The target was a DUF4377 domain-containing protein from Kordia.

Target sequence: MKTITIITSILLFLFAPVDETKTIEATYDGYEDGTYYFTDSNDDLFEFQQVEKAVLKEFDLMSNTFENKKFKVTYKTVEEEVDDEEYTSYVITALTLIKE

Starting minibinder: DVEEYKQLLRMLRMMHSNLERQFAIYAGMAKALPRDAQPARKAVKAILHRIMRMLRYVNKREKATERRLRRAKARQAAKNQ

Folding the sequences together gives this model.
């Protein structure tokens, strides 16, 4: 199941030998409630909890300007603990607009 | 209390399982829709996004409850000494 894949990805993240930066090509679906949503060409959904400030200065993802636009998305995974809660955050570190 | 955390953890695990089943149903609907059926695809994606947010919240609460249960069991064991 897809949720099991998410748990497996967290474990792999903890033992990965690289900086865990990944790149995908995906269409921007929009921002809602602190989360940025993308869909790739396989109809797989991606959610990102943070976007680096430099990226937001170039692309205002909180508006509808870039909805349905295709991007090369570079991101990393960050483990956080707040108030006895551990969680994984996916952080966009770079965006490149893909012109069709 | 140990029993309170056990009950909460059971409830959270049930919620997690139910959300996983709902995600699978709507993800299947999205993949079955034609790529040019934009309003229907957008509506199903909105449902999937809400399920993803709820799963993230439940997972956080589940892990925190597991830690609190471990601590409560340790305190109970210390009292029985």
């Amino acid at each position: 199941m897809k949720t099991i894949t998410i748990i497996t990805s967290i474990l792999l993240f903890l033992f990965a030998p690289v900086d865990e930066t990944k790149t995908i090509e995906a269409t921007y679906d929009g921002y809602e409630d602190g989360t940025y949503y993308f869909t790739d060409s396989n109809d797989d959904l991606f959610e990102f909890q943070q976007v680096e400030k430099a990226v937001l200065k170039e692309f205002d993802l909180m508006s509808n300007t870039f909805e349905n636009k295709k991007f090369k998305v570079t991101y990393k995974t960050v483990e956080e603990e707040v108030d006895d809660e551990e969680y994984t955050s996916y952080v966009i570190t770079a965006l490149t607009l893909i012109k069709e | 209390d140990v029993e309170e955390y056990k009950q909460l953890l059971r409830m959270l695990r049930m919620m997690h399982s139910n959300l996983e089943r709902q995600f699978a149903i709507y993800a299947g609907m999205a993949k079955a829709l034609p790529r040019d059926a934009q309003p229907a695809r957008k509506a199903v994606k909105a449902i999937l996004h809400r399920i993803m947010r709820m799963l993230r919240y439940v997972n956080k609460r589940e892990k925190a409850t597991e830690r609190r249960l471990r601590r409560a069991k340790a305190r109970q064991a210390a009292k029985n000494q």

All structures and binding effects below were computed, and only experiments could confirm them.

## Candidate 1: p.Ala64Leu

Ala64, in helix 2 of the binder, rested against target Glu85. Replacing it with leucine was predicted to impair binding. The candidate could not be placed reliably on the target, so crowding by the larger side chain was only a possible explanation. The starting design remained the parent sequence, the best so far and the base for the next mutation.

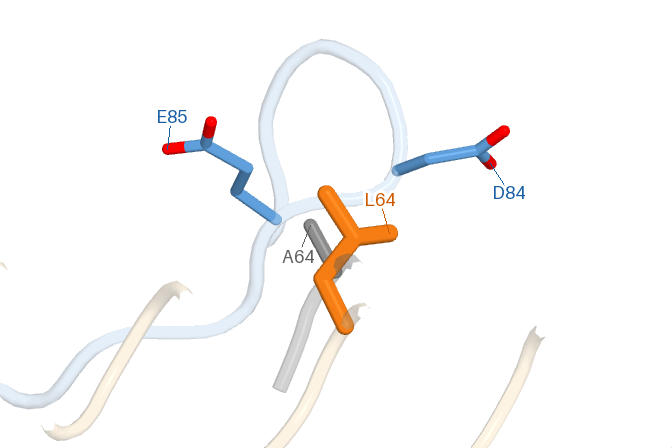
Close-up of p.Ala64Leu with target Asp84 and Glu85, showing the old side chain in gray, the new one in orange and target residues in blue. Here and below, any dashes link polar atoms that lie close in one sampled model; some don't hold up in repeat predictions, and the text doesn't count them.

## Candidate 2: p.Arg56His

Binder Arg56, in helix 2, lay against target Gln49 and hydrogen-bonded to Ser89 and the backbone of Thr88. With histidine there, the modelled interaction got much weaker, and arginine was kept. No dependable binding arrangement emerged. Histidine, shorter and mostly neutral, probably could not replace arginine's reach and charge.

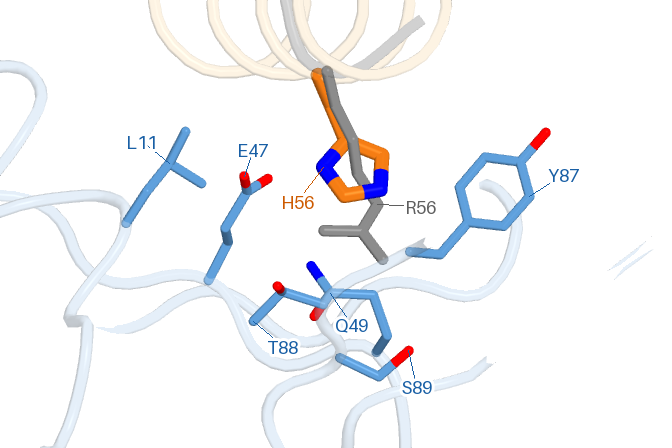
Mutation p.Arg56His, with target residues including Gln49, Thr88 and Ser89.

## Candidate 3: p.Lys63Glu

Lys63 in binder helix 2 only grazed target Glu86. Reversing its charge left predicted binding about the same, and the mutation was not adopted. Glu63 grazed the same residue, suggesting a peripheral position. The binder shifted, however: its Arg56 traded target Thr88 and Ser89 for Thr35 and Glu47, and its Arg35 lost a hydrogen bond to the backbone of target Ser41.

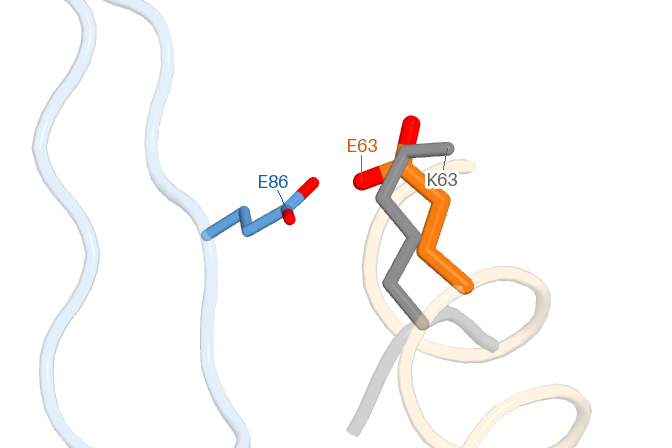
Mutation p.Lys63Glu beside target Glu86.

## Candidate 4: p.Arg67Lys

Binder Arg67, in helix 2, touched target Asp84 and Glu85 and hydrogen-bonded to the Asp84 backbone. The lysine candidate was expected to be a stronger binder and became the parent sequence. Lys67 stayed against Asp84 and formed salt bridges with target Glu81 and Glu86. Neighboring binder Arg68 gained a salt bridge to Asp84 and a hydrogen bond to the backbone of target Asp83. The shorter cation apparently fitted this acidic cluster better.

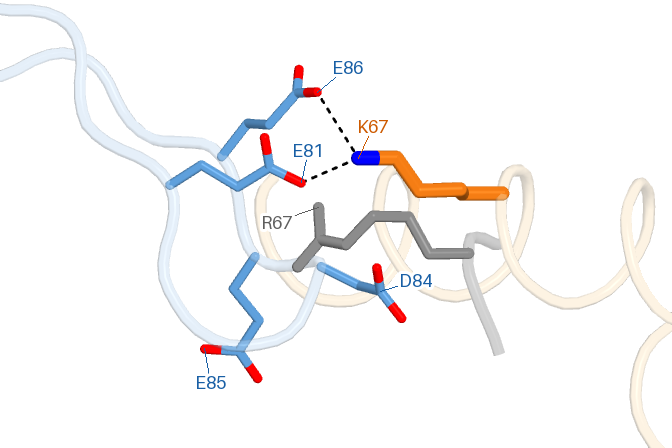
Mutation p.Arg67Lys among target Glu81, Asp84, Glu85 and Glu86.

## Candidate 5: p.Lys45Glu

In binder helix 2, Lys45 formed a salt bridge with target Asp29 and both touched and hydrogen-bonded to Thr39. Glutamate was predicted to impair binding severely and was dropped. The complex was too uncertain to assign contacts, but an acid facing Asp29 would plausibly turn attraction into repulsion.

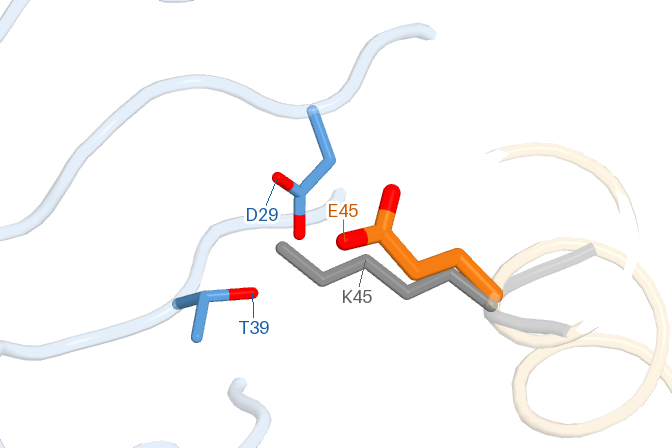
The p.Lys45Glu variant laid onto the parent's pose, with target Asp29 and Thr39.

## Candidate 6: p.Lys45Ile

The same binder lysine, partner to target Asp29 and Thr39, was changed to isoleucine. This candidate was expected to be a far weaker binder, so Lys45 stayed. Again no reliable placement was found. Since a neutral replacement also fared badly, losing the charged, hydrogen-bonding amine was probably costly even without added repulsion.

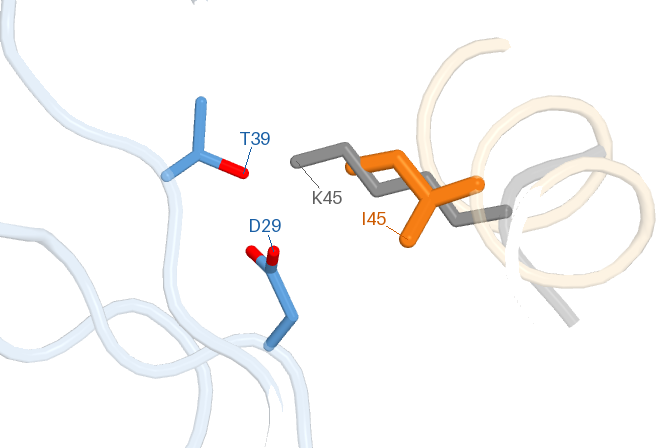
Mutation p.Lys45Ile with target Asp29 and Thr39.

## Candidate 7: p.Phe23Arg

Phe23, in binder helix 1, leaned on target Leu45. The modelled interaction became much weaker with arginine, which was not retained. Arg23 made no consistent contact with the target. Although much of the site was acidic, this spot seemed to suit a hydrophobic ring better than an added positive charge.

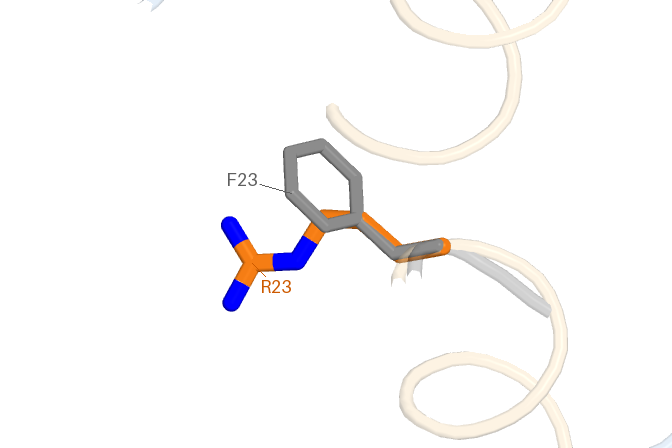
Mutation p.Phe23Arg, with the old binder laid onto the new pose and no target residue close enough to draw.

## Candidate 8: p.Arg61Met

Binder Arg61, in helix 2, made only glancing contact with target Glu85. Methionine was predicted to impair binding, leaving the parent sequence unchanged. Met61 found no lasting partner, and the binder moved, its Arg56 leaving target Gln49, Thr88 and Ser89 for Thr35 and Glu47. Arg61 may have helped position the helix through electrostatic attraction, which needs no close packing.

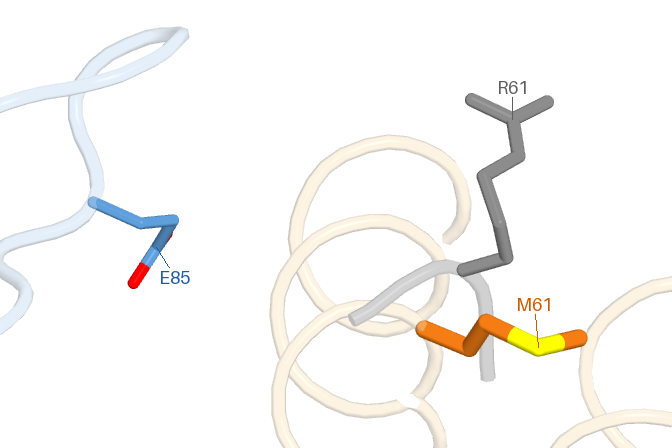
Mutation p.Arg61Met near target Glu85.

## Candidate 9: p.His49Tyr

His49 in binder helix 2 sat against target Tyr37. The tyrosine candidate was expected to be a weaker binder and was set aside. Tyr49 hydrogen-bonded to target Asp29 and Thr39 and touched Asp29, Tyr37 and Leu45. Elsewhere, binder Lys31 lost its packing against target Asp43, and binder Arg56 its bond to target Ser89. The larger ring may have gained local contacts at the expense of the overall fit.

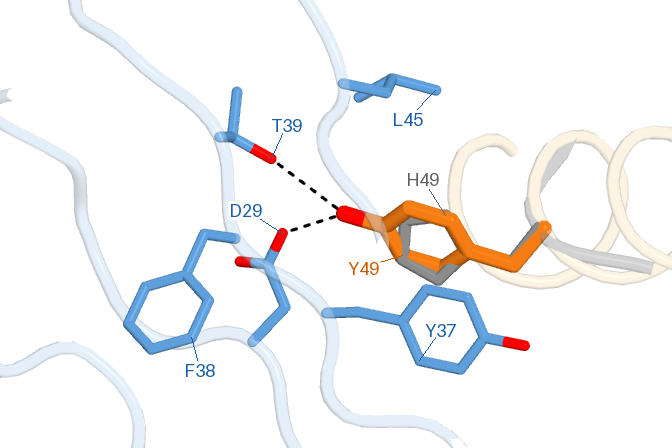
Mutation p.His49Tyr, with the old binder laid onto the new pose and target residues including Asp29, Tyr37, Thr39 and Leu45.

## Candidate 10: p.Lys60Ile

Binder Lys60, in helix 2, lay along target Tyr87 without forming a salt bridge. Isoleucine was predicted to improve binding and joined Lys67 in the parent sequence. Ile60 contacted both Tyr87 and target Glu85, while binder His49, Arg61 and Arg68 settled against target Asp29, Glu85 and Asp84, respectively. A branched hydrocarbon probably covered the aromatic ring better than flexible, charged lysine had.

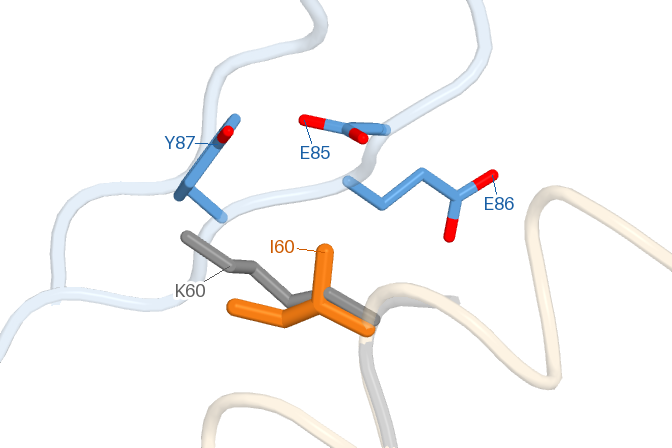
Mutation p.Lys60Ile with target Glu85, Glu86 and Tyr87.

## Candidate 11: p.Arg56Met

Binder Arg56 still touched target Gln49 and hydrogen-bonded to the Thr88 backbone. On substitution with methionine, the modelled interaction got far weaker, and the mutation was discarded. Met56 held no stable contact, and binder Arg53 lost its salt bridge to target Glu32. A long, flexible chain seemed insufficient without arginine's charged, hydrogen-donating tip.

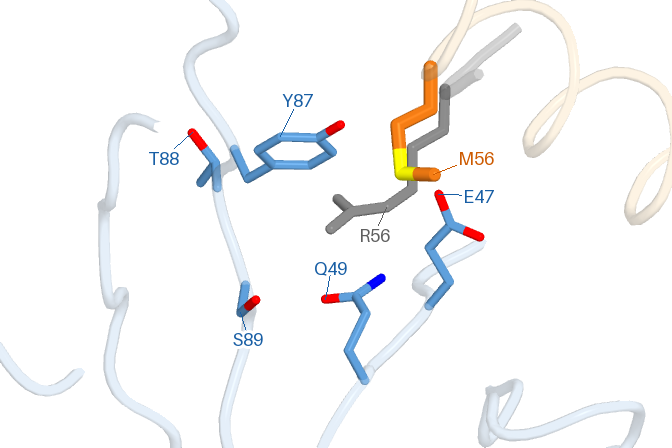
Mutation p.Arg56Met, with target residues including Glu47, Gln49 and Thr88.

## Candidate 12: p.Arg35Lys

Arg35, in the binder's loop, formed a salt bridge with target Asp43. The lysine candidate was expected to bind about equally well and was not carried forward. Lys35 had no persistent target partner. The bridge appeared dispensable, perhaps because exposed ion pairs gain little over contact with water.

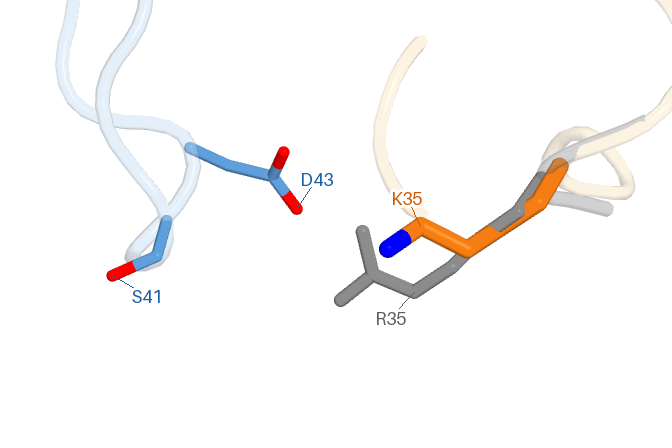
Mutation p.Arg35Lys with target Ser41 and Asp43.

## Candidate 13: p.Arg53Ala

Binder Arg53, in helix 2, lay against target Glu32 in a salt bridge and hydrogen-bonded to Tyr37. Trimming it to alanine left the modelled interaction essentially unchanged, and the parent sequence kept arginine. Ala53 merely brushed Tyr37, but binder Met52 gained contact with that ring, which may have offset the lost polar bonds.

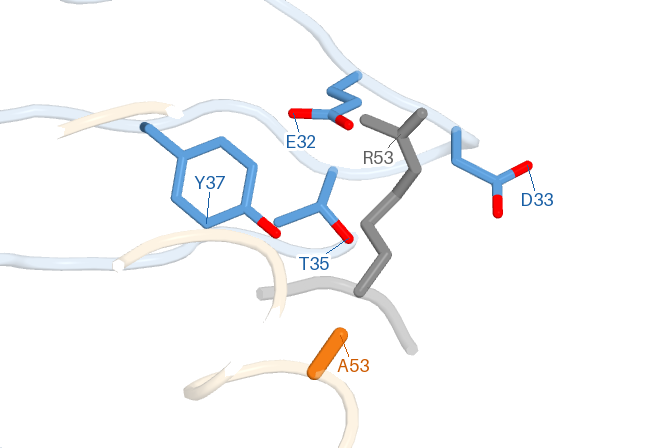
Mutation p.Arg53Ala with target Glu32, Asp33, Thr35 and Tyr37.

## Candidate 14: p.Ala27Ser

Ala27 in binder helix 1 had no regular contact with the target. Serine was predicted to make little difference to binding and was not adopted. Ser27 likewise engaged nothing consistently, so its hydroxyl presumably had no target partner within reach.

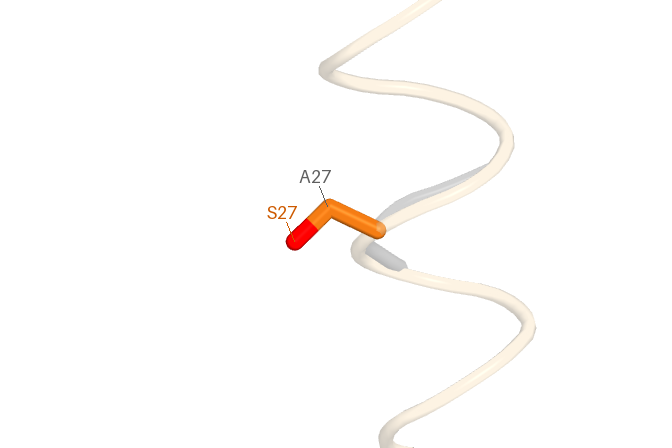
Mutation p.Ala27Ser, with no target residue near enough to show.

## Candidate 15: p.His49Phe

Binder His49 now contacted target Asp29 as well as Tyr37. Phenylalanine weakened the modelled interaction, so histidine stayed. Phe49 kept both contacts and added target Leu45, but binder Lys45 lost its packing against target Thr39. Together with the tyrosine result, this suggested that a smaller, polar ring suited the space beside Asp29 better than a six-membered one.

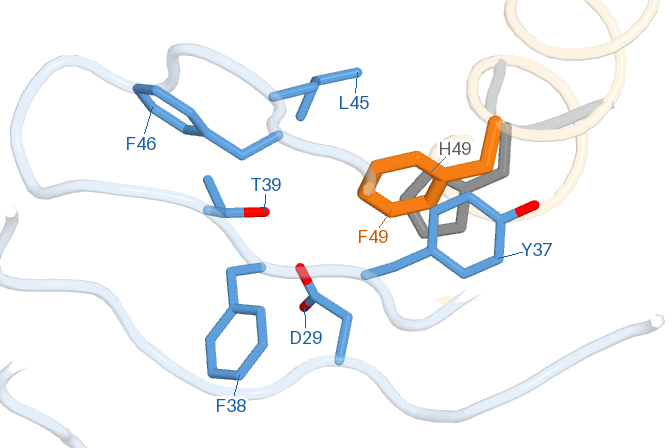
Mutation p.His49Phe, with the old binder laid onto the new pose and target residues including Asp29, Tyr37 and Leu45.

## Candidate 16: p.Phe23Ile

Binder Phe23, resting on target Leu45, was changed to isoleucine. The candidate was expected to be a weaker binder and went no further. Ile23 did not maintain a target contact, and binder His49 lost touch with target Asp29, although binder Arg50 gained a salt bridge to target Glu32. Hydrophobicity alone apparently could not replace the ring's size and shape.

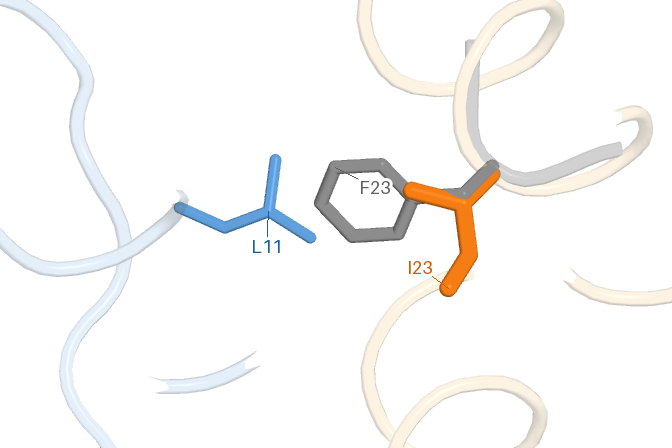
Mutation p.Phe23Ile with target Leu11, the old binder laid onto the new pose.

## Candidate 17: p.Ile60His

Binder Ile60 nestled against target Glu85 and Tyr87. Histidine was predicted to impair binding greatly, and isoleucine was retained. His60 touched target Glu86 and Tyr87 and hydrogen-bonded to Glu85 and the Glu86 backbone, but binder Arg61, Ala64 and Lys67 all lost packing along this stretch. The new bonds probably did not repay the disturbed fit, consistent with a preference for a nonpolar side chain here.

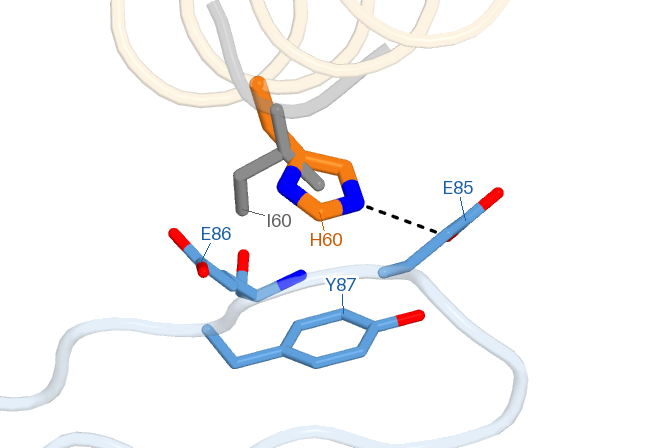
Mutation p.Ile60His with target Glu85, Glu86 and Tyr87.

## Candidate 18: p.Arg56Leu

Leucine replaced binder Arg56, which had met target Gln49 and the Thr88 backbone. This candidate was expected to be a much weaker binder and was rejected. Its position on the target could not be predicted with confidence. Leucine's side chain offers neither charge nor a hydrogen-bond donor, and the histidine and methionine results had also pointed to a need for arginine's long, charged reach.

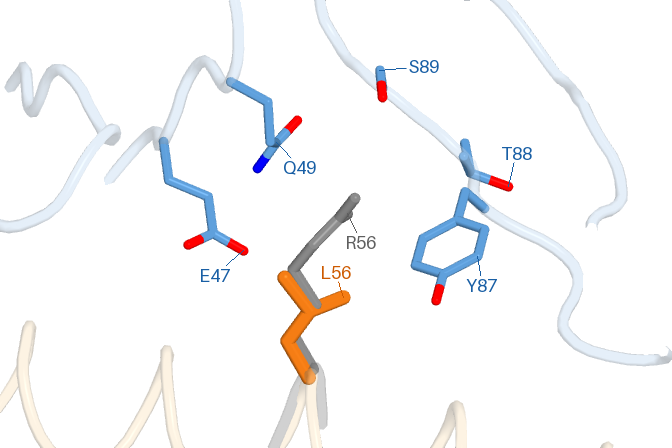
The p.Arg56Leu variant laid onto the parent's pose, with target residues including Gln49, Thr88 and Ser89.

## Candidate 19: p.Ala30Leu

Ala30, in binder helix 1, made no sustained target contact. With leucine the modelled interaction got stronger, and the mutation entered the parent sequence. Leu30 reached target Asp43, binder Lys31 gained a salt bridge to target Asp44, and binder Arg35 regained its hydrogen bond to the target's Ser41 backbone. The added bulk probably helped seat this edge of the interface, outweighing the loss of binder Phe23's contact with target Leu45 and binder Lys45's hydrogen bond to target Thr39.

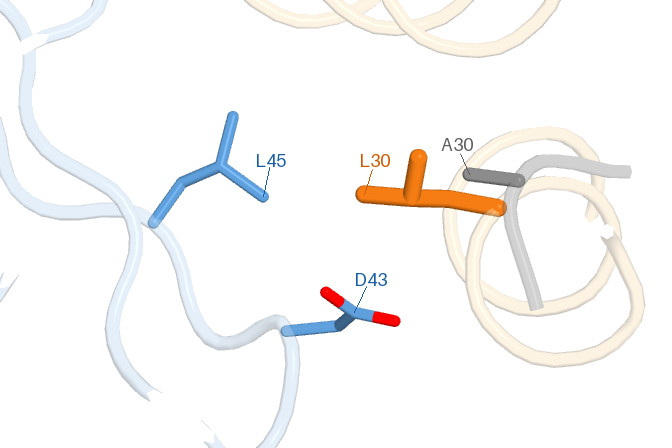
Mutation p.Ala30Leu with target Asp43 and Leu45.

## Final design and target preferences

The best design carried p.Ala30Leu, p.Lys60Ile and p.Arg67Lys. It was expected to be a far stronger binder than the starting design, and its interface was predicted with confidence.

Final sequence: DVEEYKQLLRMLRMMHSNLERQFAIYAGMLKALPRDAQPARKAVKAILHRIMRMLRYVNIREKATEKRLRRAKARQAAKNQ

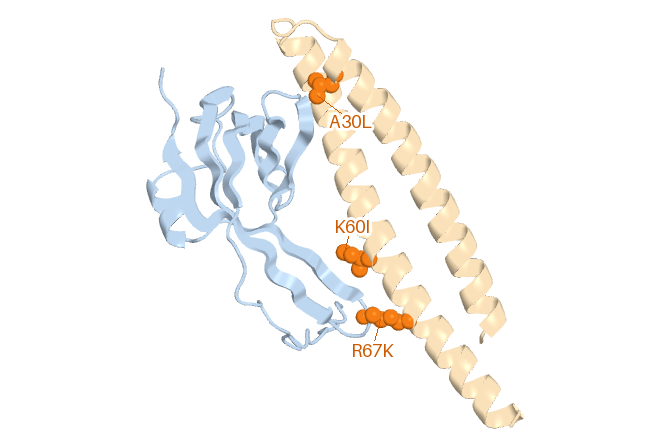
The whole final complex, with the target in pale blue, the binder in pale orange and side chains that differ from the start as orange spheres.

The predictions favored a binder whose second helix presented well-placed positive charges to the target's acidic strands and loops. The clearest anchors were binder Lys45, paired with target Asp29, and binder Arg56, reaching target Gln49 and the Thr88 backbone. Every replacement tried at either position sharply weakened predicted binding. Near target Glu81 and Asp84 to Glu86, the models preferred lysine over arginine at binder position 67, and arginine over methionine at 61.

Alongside these charges, the predictions favored isoleucine at binder position 60 against target Tyr87, leucine at 30 against target Asp43, and compact histidine at 49 beside target Asp29 and Tyr37. Phenylalanine was preferred at binder position 23, although its target contact was absent from the final model and so could not fully explain that preference. Binder positions 27, 35, 53 and 63 each tolerated the one substitution tried.

The predictions argued against removing the binder's anchoring cations, enlarging Ala64 to leucine, placing a larger ring at 49 or putting a polar side chain at 60. They favored side chains that fitted their own site while supporting neighboring contacts, and extra hydrogen bonds alone did not ensure stronger modelled binding.